# Reshaping a minibinder for an archaeal ArsR regulator

The binder covers a largely hydrophobic surface on an archaeal ArsR family transcriptional regulator, formed by the target's N-terminal loop, the helix that follows, and residues near its C-terminus.

Target sequence: MLFVSEEALKKLGFVLASKYRVEIVRQLALSPMTPSQIARRTGIHISHVSLTLRDLAKENIVRCVNPERKKGRLYILTDTGKWIAKRVMMMKK

Starting binder sequence: MDAFYRFVRYMIRFVLEAAKRMSIEEIEREIEREARRLGLDSERVRLFQDAIVEFVEEKRRRQ

The predicted pose of the binder on its target:
């Protein structure tokens, strides 16, 4: 369990700077999801979902739990991602 | 680069370097002033502001 750190602030800002990042983090706060499930729920094109997930994974905000698969890759929020999600879930819409 | 992300980076540096002796109210005013200057949406600014305030309060508590 970590308190708010400089690194956490940077990652929160990173998410808040992109509508796609906010929406994908919101979806993953509801449950683990595949890129196809996220695309279907958000209306974001799957290519953008995949790129956004890669960026979030680089920042350790999300993680793929089954990276060996080519399809059906399941993503979850990390502890940092959960901390961020609590805040973005307070946003309207 | 998105103006919101530039604002985030600036504000983090501000609270780490310049805001050490400022009150929370003074910090909040500076955040609001800079956000208004850049035309940033109030909802994202408020969310980031709340996190900055928590960061400052926790850091001061640990000193």
């Amino acid at each position: 369990m970590l308190f708010v750190s400089e690194e956490a602030l940077k990652k929160l800002g990173f998410v808040l700077a992109s509508k796609y990042r906010v929406e994908i983090v919101r979806q993953l706060a509801l449950s683990p999801m595949t890129p196809s499930q996220i695309a279907r729920r958000t209306g974001i094109h799957i290519s953008h979902v995949s790129l956004t997930l890669r960026d979030l994974a680089k920042e350790n905000i999300v993680r793929c739990v089954n990276p060996e698969r080519k399809k059906g890759r399941l993503y979850i929020l990390t502890d940092t991602g959960k901390w961020i999600a609590k805040r973005v879930m307070m946003m309207k819409k | 680069m998105d103006a919101f992300y530039r604002f985030v980076r600036y504000m983090i540096r501000f609270v780490l370097e310049a805001a050490k002796r400022m009150s929370i109210e003074e910090i909040e005013r500076e955040i609001e002033r800079e956000a208004r200057r850049l035309g940033l949406d109030s909802e994202r600014v408020r969310l980031f502001q709340d996190a900055i305030v928590e960061f400052v309060e926790e850091k001061r508590r640990r000193q």

The 63-residue binder meets this surface with helices 1 and 3. All structures and outcomes here come from computation, not experiment. Each mutant is made from, and compared with, the incumbent, the best design so far.

## 1. Phe4Tyr/Ala51Gln

Phe4Tyr/Ala51Gln would impair recognition: true? True, and severely, by prediction. Binder Phe4 lies against target Leu16 and Ala17, while binder Ala51 sits near target Val4, Leu9 and Trp83. Glutamine may crowd that spot, but the mutant has no reliable pose to inspect.

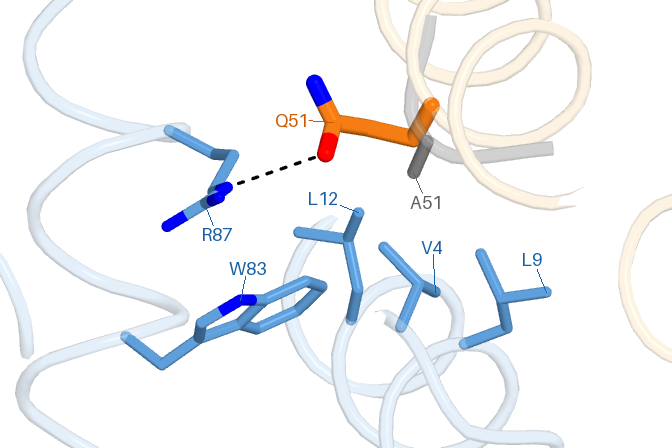
Ala51Gln, old side chain gray and new orange, is shown with target Val4, Leu9, Leu12, Trp83 and Arg87 in blue. Here and below, any dashes link polar atoms that lie close in one sampled model; the text goes by what most predictions agree on, which may be fewer bonds.

## 2. Phe4Glu/Glu43Ser/Phe48Tyr

Does Phe4Glu/Glu43Ser/Phe48Tyr impair binding? Yes, predicted binding is far worse, with no dependable placement. Glutamate brings charge to a hydrophobic contact, serine may fall short of the target Lys92 backbone, and tyrosine adds a hydroxyl near target Leu9 and Leu12. Any could contribute.

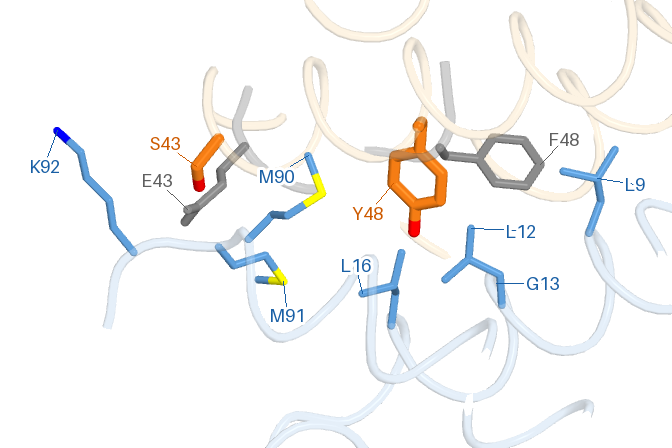
Phe48Tyr and Glu43Ser are shown with target Leu9, Leu12, Met91 and Lys92.

## 3. Leu47Ile/Glu58Gln

Is Leu47Ile/Glu58Gln favourable for binding? Yes, it is predicted to be. In helix 3, Ile47 keeps leucine's contacts with target Leu16, Arg87 and Met91. Binder Gln58 still touches target Phe3, and adds packing against target Val4 and a hydrogen bond to its backbone. That bond may secure the target's loop, though neither substitution is tested alone. Both carry forward.

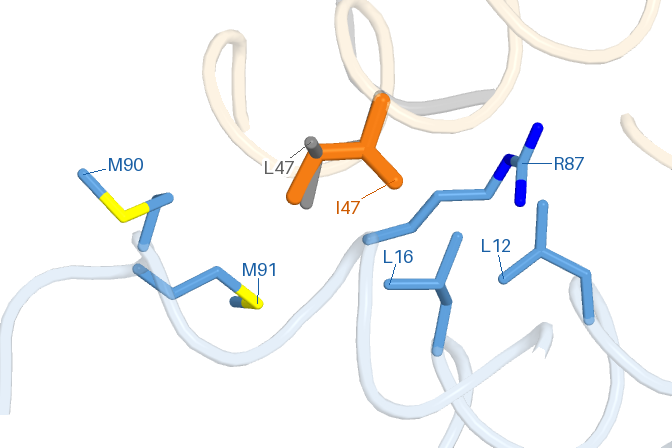
Leu47Ile is shown with target Leu12, Leu16, Arg87 and Met91.

## 4. Ile12Val/Leu16Ile/Phe55Leu

Is Ile12Val/Leu16Ile/Phe55Leu an upgrade or a downgrade? A large predicted downgrade. The binder's shorter Val12 loses target Leu9, while its Ile16 still touches target Glu6. Binder Leu55 keeps the ring's neighbours with less bulk, so thinner packing around target Leu9 may be the cost.

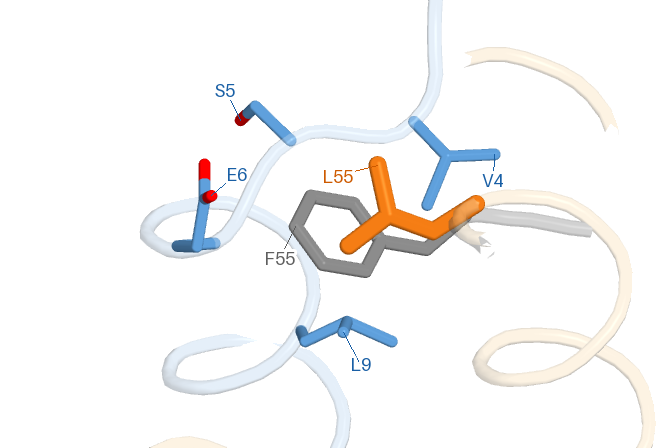
Phe55Leu is shown with target Val4, Ser5, Glu6 and Leu9.

## 5. Phe4Lys/Arg44Phe

Does Phe4Lys/Arg44Phe loosen the binder's hold? Yes, the modelled hold is much weaker. Binder Lys4 loses target Leu16, and neighbouring Tyr5 leaves target Gly13 and Phe14. Binder Phe44, whose ring has no donor group, gives up arginine's hydrogen bond to the target Leu16 backbone.

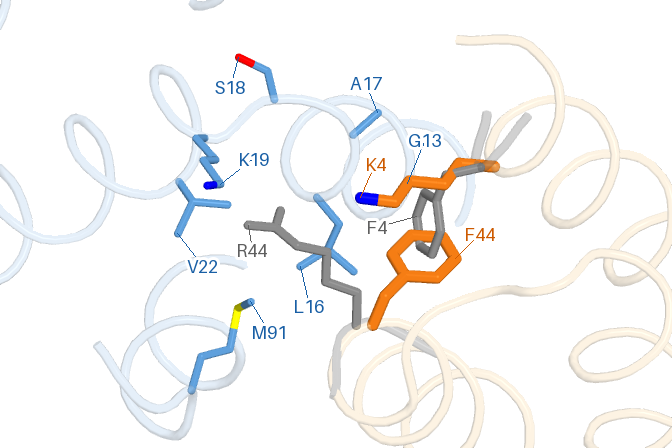
Arg44Phe and Phe4Lys are shown with target Gly13, Leu16, Ala17 and Met91.

## 6. Phe4Leu/Ile47Ser/Ala51Phe

Does Phe4Leu/Ile47Ser/Ala51Phe raise binding? No, predicted binding drops sharply, and no trustworthy complex emerges. Serine probably underfills the space between target Leu16 and Met91, while phenylalanine may overfill the one alanine occupies.

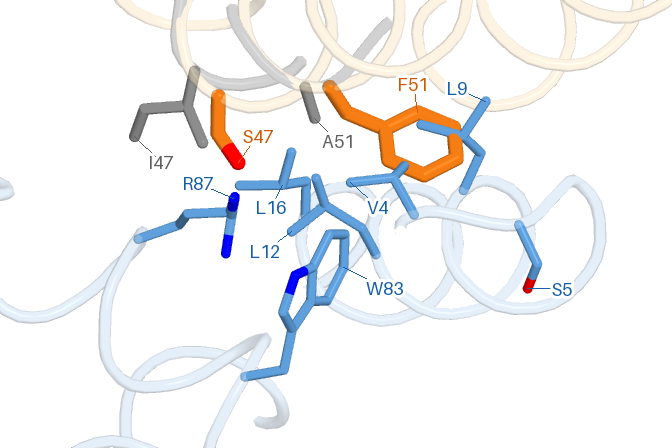
Ala51Phe and Ile47Ser are laid onto the incumbent's pose beside target Leu12, Leu16, Trp83 and Arg87.

## 7. Ile12Thr/Arg44Lys/Phe55Tyr

Ile12Thr/Arg44Lys/Phe55Tyr would impair recognition: true? True, in the prediction. Binder Thr12, smaller and more polar, loses target Glu6 and Lys10. Binder Lys44 keeps the backbone bond but loses target Met91. Since Tyr55 retains phenylalanine's contacts, the lost packing seems the likelier cause.

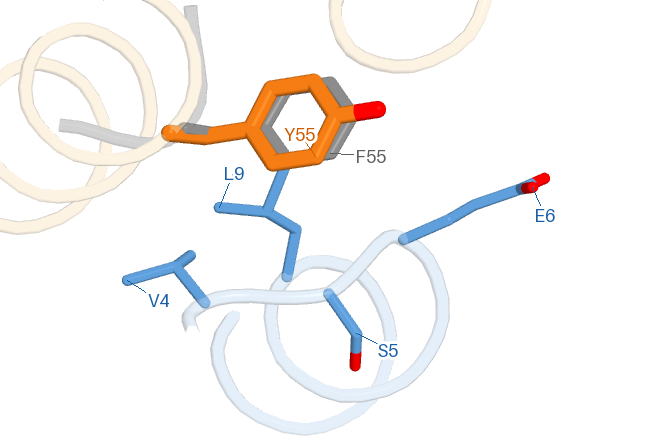
Phe55Tyr is shown with target Val4, Ser5, Glu6 and Leu9.

## 8. Ile12Pro/Arg44Asp

Does Ile12Pro/Arg44Asp impair binding? Yes, computed binding suffers badly. Proline loses target Leu9 and may distort helix 1, where binder Tyr5 and Leu16 also shed contacts. Aspartate forms a salt bridge with target Lys93 but forfeits the bond to target Leu16.

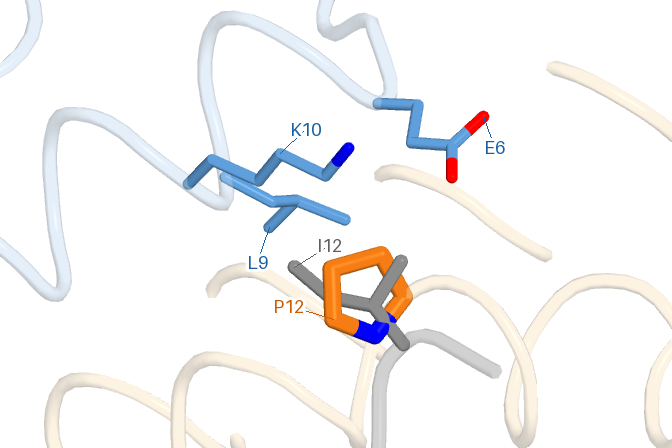
Ile12Pro is shown with target Glu6, Leu9 and Lys10.

## 9. Glu43Phe/Arg44Leu/Phe55Arg

Is Glu43Phe/Arg44Leu/Phe55Arg a favourable change? No, it is predicted to be very unfavourable. Binder Arg55 gains a salt bridge with target Glu6 and a bond to the target Val4 backbone. However, the two hydrophobic replacements remove hydrogen bonds to the backbones of target Lys92 and Leu16, which may outweigh those gains.

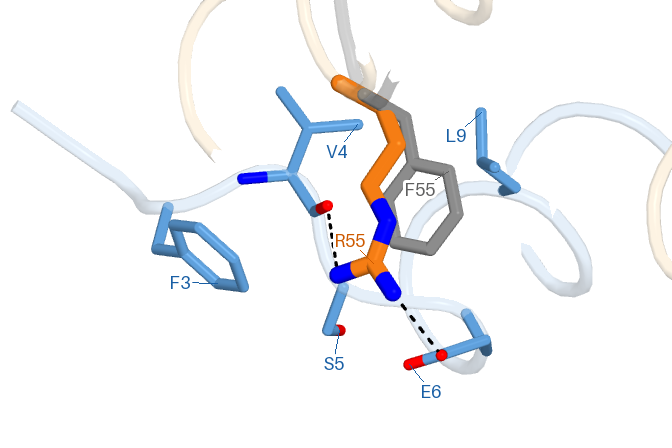
Phe55Arg is shown with target Phe3, Val4, Glu6 and Leu9.

## 10. Arg44Ala/Phe55Tyr

Is Arg44Ala/Phe55Tyr an upgrade or a downgrade? A predicted downgrade. Alanine still touches target Leu16 but neither bonds to its backbone nor reaches target Met91. Tyrosine keeps the old ring's partners, so suspicion falls on the missing arginine.

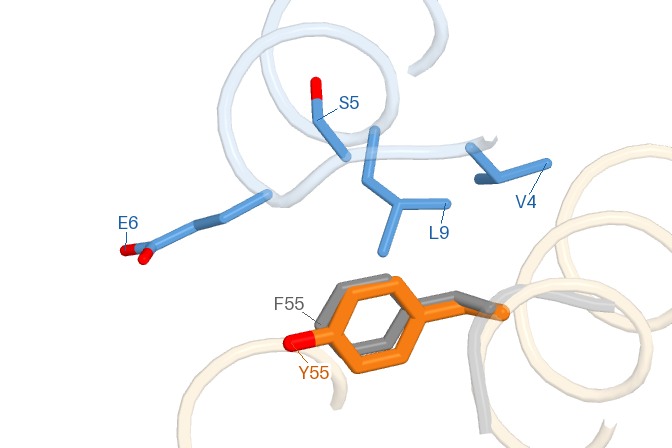
Phe55Tyr appears beside target Val4, Ser5, Glu6 and Leu9.

## 11. Phe4Lys/Phe55Tyr

Does Phe4Lys/Phe55Tyr reduce the binder's hold? Yes, the predicted hold is greatly reduced. Tyrosine again preserves the contacts at 55, but lysine leaves target Leu16 and only grazes Ala17. A flexible, charged chain probably covers this hydrophobic patch poorly.

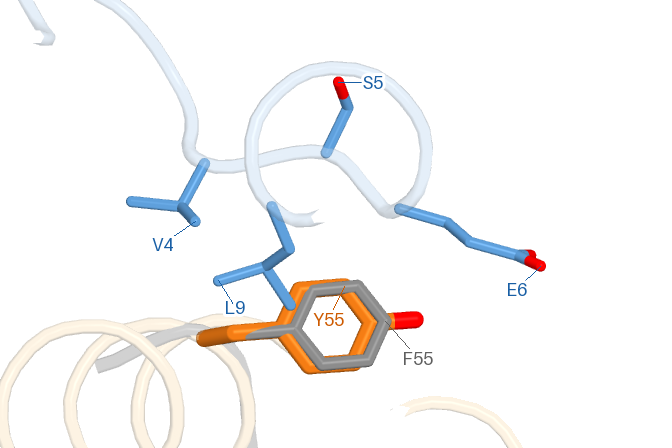
Phe55Tyr is drawn with target Val4, Ser5, Glu6 and Leu9.

## 12. Tyr5Gln/Phe48Gln/Phe55Tyr

Does Tyr5Gln/Phe48Gln/Phe55Tyr raise binding? It does, by prediction. Where binder Phe48 simply rests on target Leu9, Gln48 hydrogen-bonds to the backbones of target Leu9 and Gly13 and packs against Leu12 and Leu16. Its amide finds polar partners amid hydrophobic side chains, which plausibly explains the gain.

Binder Gln5 also trades target Gly13 for Ala17, and binder Tyr55 adds target Glu6, so the credit cannot be separated. All three substitutions join the incumbent.

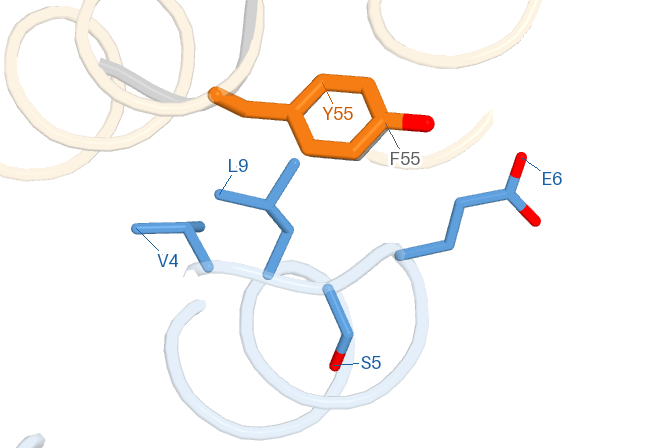
Phe55Tyr is shown beside target Val4, Ser5, Glu6 and Leu9.

## 13. Ile12Trp/Gln48Lys/Glu54Asp

Ile12Trp/Gln48Lys/Glu54Asp would impair recognition: true? True, predicted recognition is far poorer, and the binder's placement becomes uncertain. Tryptophan may be too bulky beside target Leu9, lysine puts charge among the target's leucines, and aspartate may be too short for the salt bridge with target Arg87.

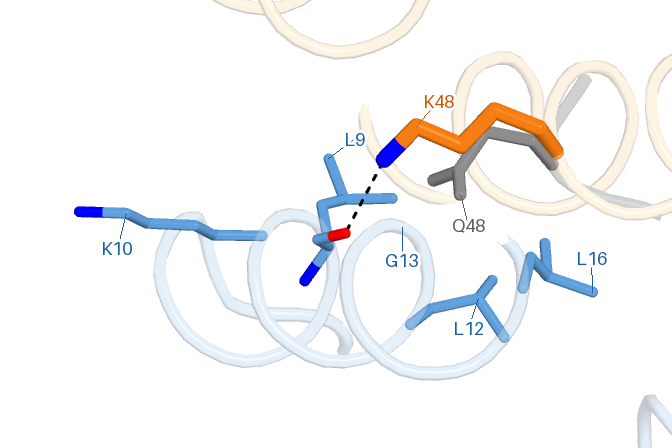
Gln48Lys is shown with target Leu9, Leu12, Gly13 and Leu16.

## 14. Phe4Trp/Glu43Tyr

Does Phe4Trp/Glu43Tyr impair binding? Yes, modelled binding is impaired. Tryptophan adds a hydrogen bond to the target Gly13 backbone, but tyrosine loses the one to target Lys92, and binder Gln5 leaves target Phe14. The new bond apparently does not repay these losses.

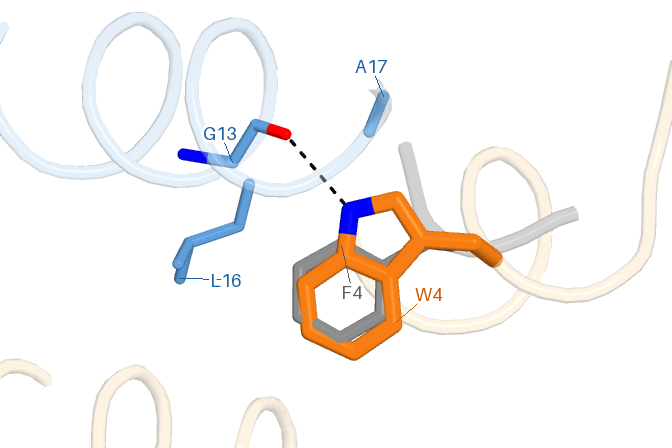
Phe4Trp is shown with target Gly13, Leu16 and Ala17.

## 15. Gln5Arg/Val8Ile/Arg44Ile

Is Gln5Arg/Val8Ile/Arg44Ile favourable? No, the prediction is strongly unfavourable. Binder Ile8 reaches target Gly13, but binder Arg5 leaves target Phe14 and Ala17 without finding a stable partner. Isoleucine at 44 cannot supply arginine's bond to target Leu16, probably adding to the cost.

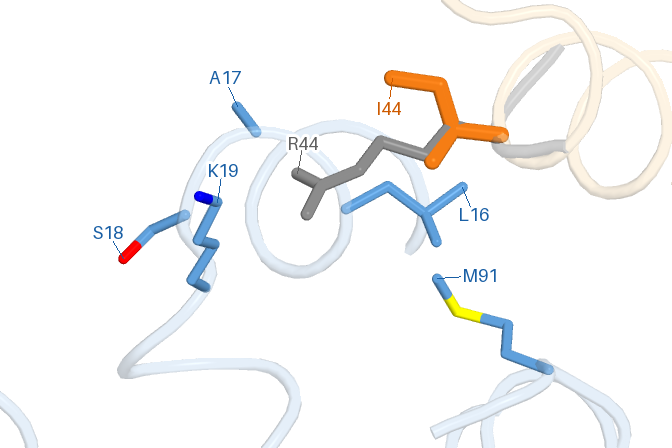
Arg44Ile is shown with target Leu16, Ala17 and Met91.

## 16. Asp2Asn/Gln48Arg/Ala51Leu

Is Asp2Asn/Gln48Arg/Ala51Leu an upgrade or a downgrade? A steep predicted downgrade, with no convincing pose. Binder Asp2 is peripheral, so the likelier problems are a long, charged arginine in glutamine's niche and a leucine crowding target Trp83.

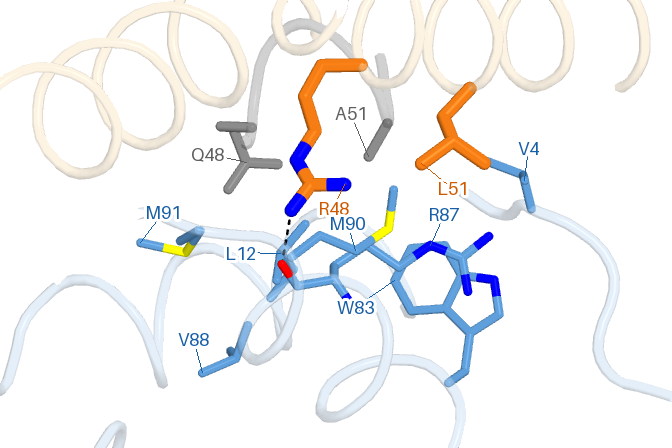
Ala51Leu and Gln48Arg are shown with target Val4, Leu12, Trp83 and Arg87.

## 17. Phe4Leu/Arg62Asn

Does Phe4Leu/Arg62Asn weaken the hold? No, the predicted hold is about the same, and the incumbent stays. Leucine loses target Gly13 and Ala17 but keeps Leu16, perhaps the contact that matters most here. Asparagine scarcely reaches target Phe3, suggesting that binder Arg62 contributes little.

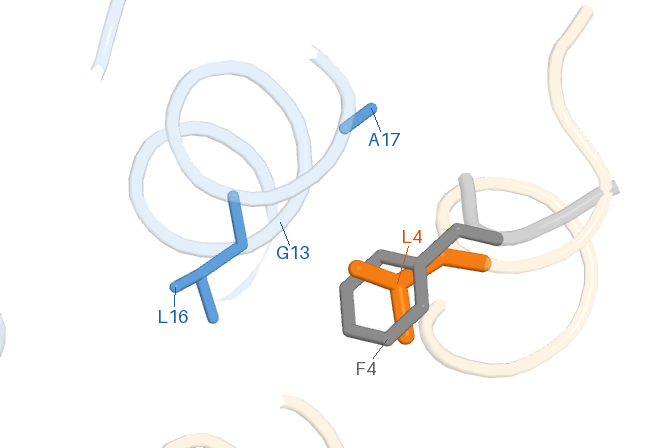
Phe4Leu is shown with target Gly13, Leu16 and Ala17.

## 18. Arg44Lys/Gln48Tyr/Ala51Val

Does Arg44Lys/Gln48Tyr/Ala51Val raise binding? No, it lowers predicted binding. Lysine preserves arginine's contacts, while tyrosine keeps the backbone bond to target Leu9 but loses that to Gly13. Valine touches more of the pocket around target Trp83, though this may reflect crowding.

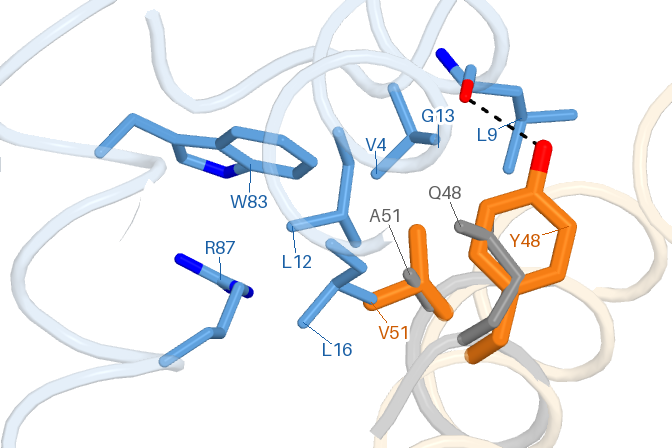
Gln48Tyr and Ala51Val are shown with target Leu9, Leu12, Gly13 and Trp83.

## What this target wants

The best design is mutant 12, which carries Tyr5Gln/Leu47Ile/Phe48Gln/Phe55Tyr/Glu58Gln and is predicted to bind far better than the starting design.

Final sequence: MDAFQRFVRYMIRFVLEAAKRMSIEEIEREIEREARRLGLDSERVRIQQDAIVEYVEQKRRRQ

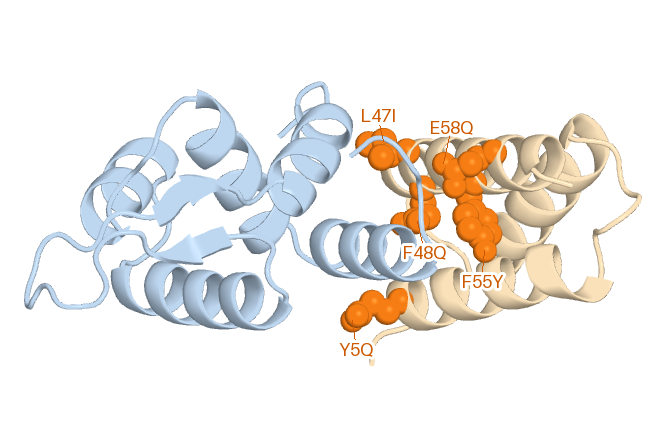
The final complex shows the target in pale blue, the binder in pale orange and the substituted side chains as orange spheres.

The predictions favour hydrophobic packing combined with hydrogen bonds to the target's backbone, although each position's preference is inferred from grouped substitutions. On binder helix 3, Glu43, Arg44, Gln48 and Gln58 supply those bonds, and Glu54 pairs with target Arg87. Binder Ile47 and an aromatic ring at 55 provide packing, with a small alanine at 51.

On helix 1, the predictions favour Ile12 and a hydrophobic residue at 4, phenylalanine or leucine, over target Leu16. Glutamine is accommodated at 5.

They argue against charge at binder positions 4 or 48, extra bulk at 51, and replacing Ile12, Glu43 or Arg44, even when the mutant gains a salt bridge.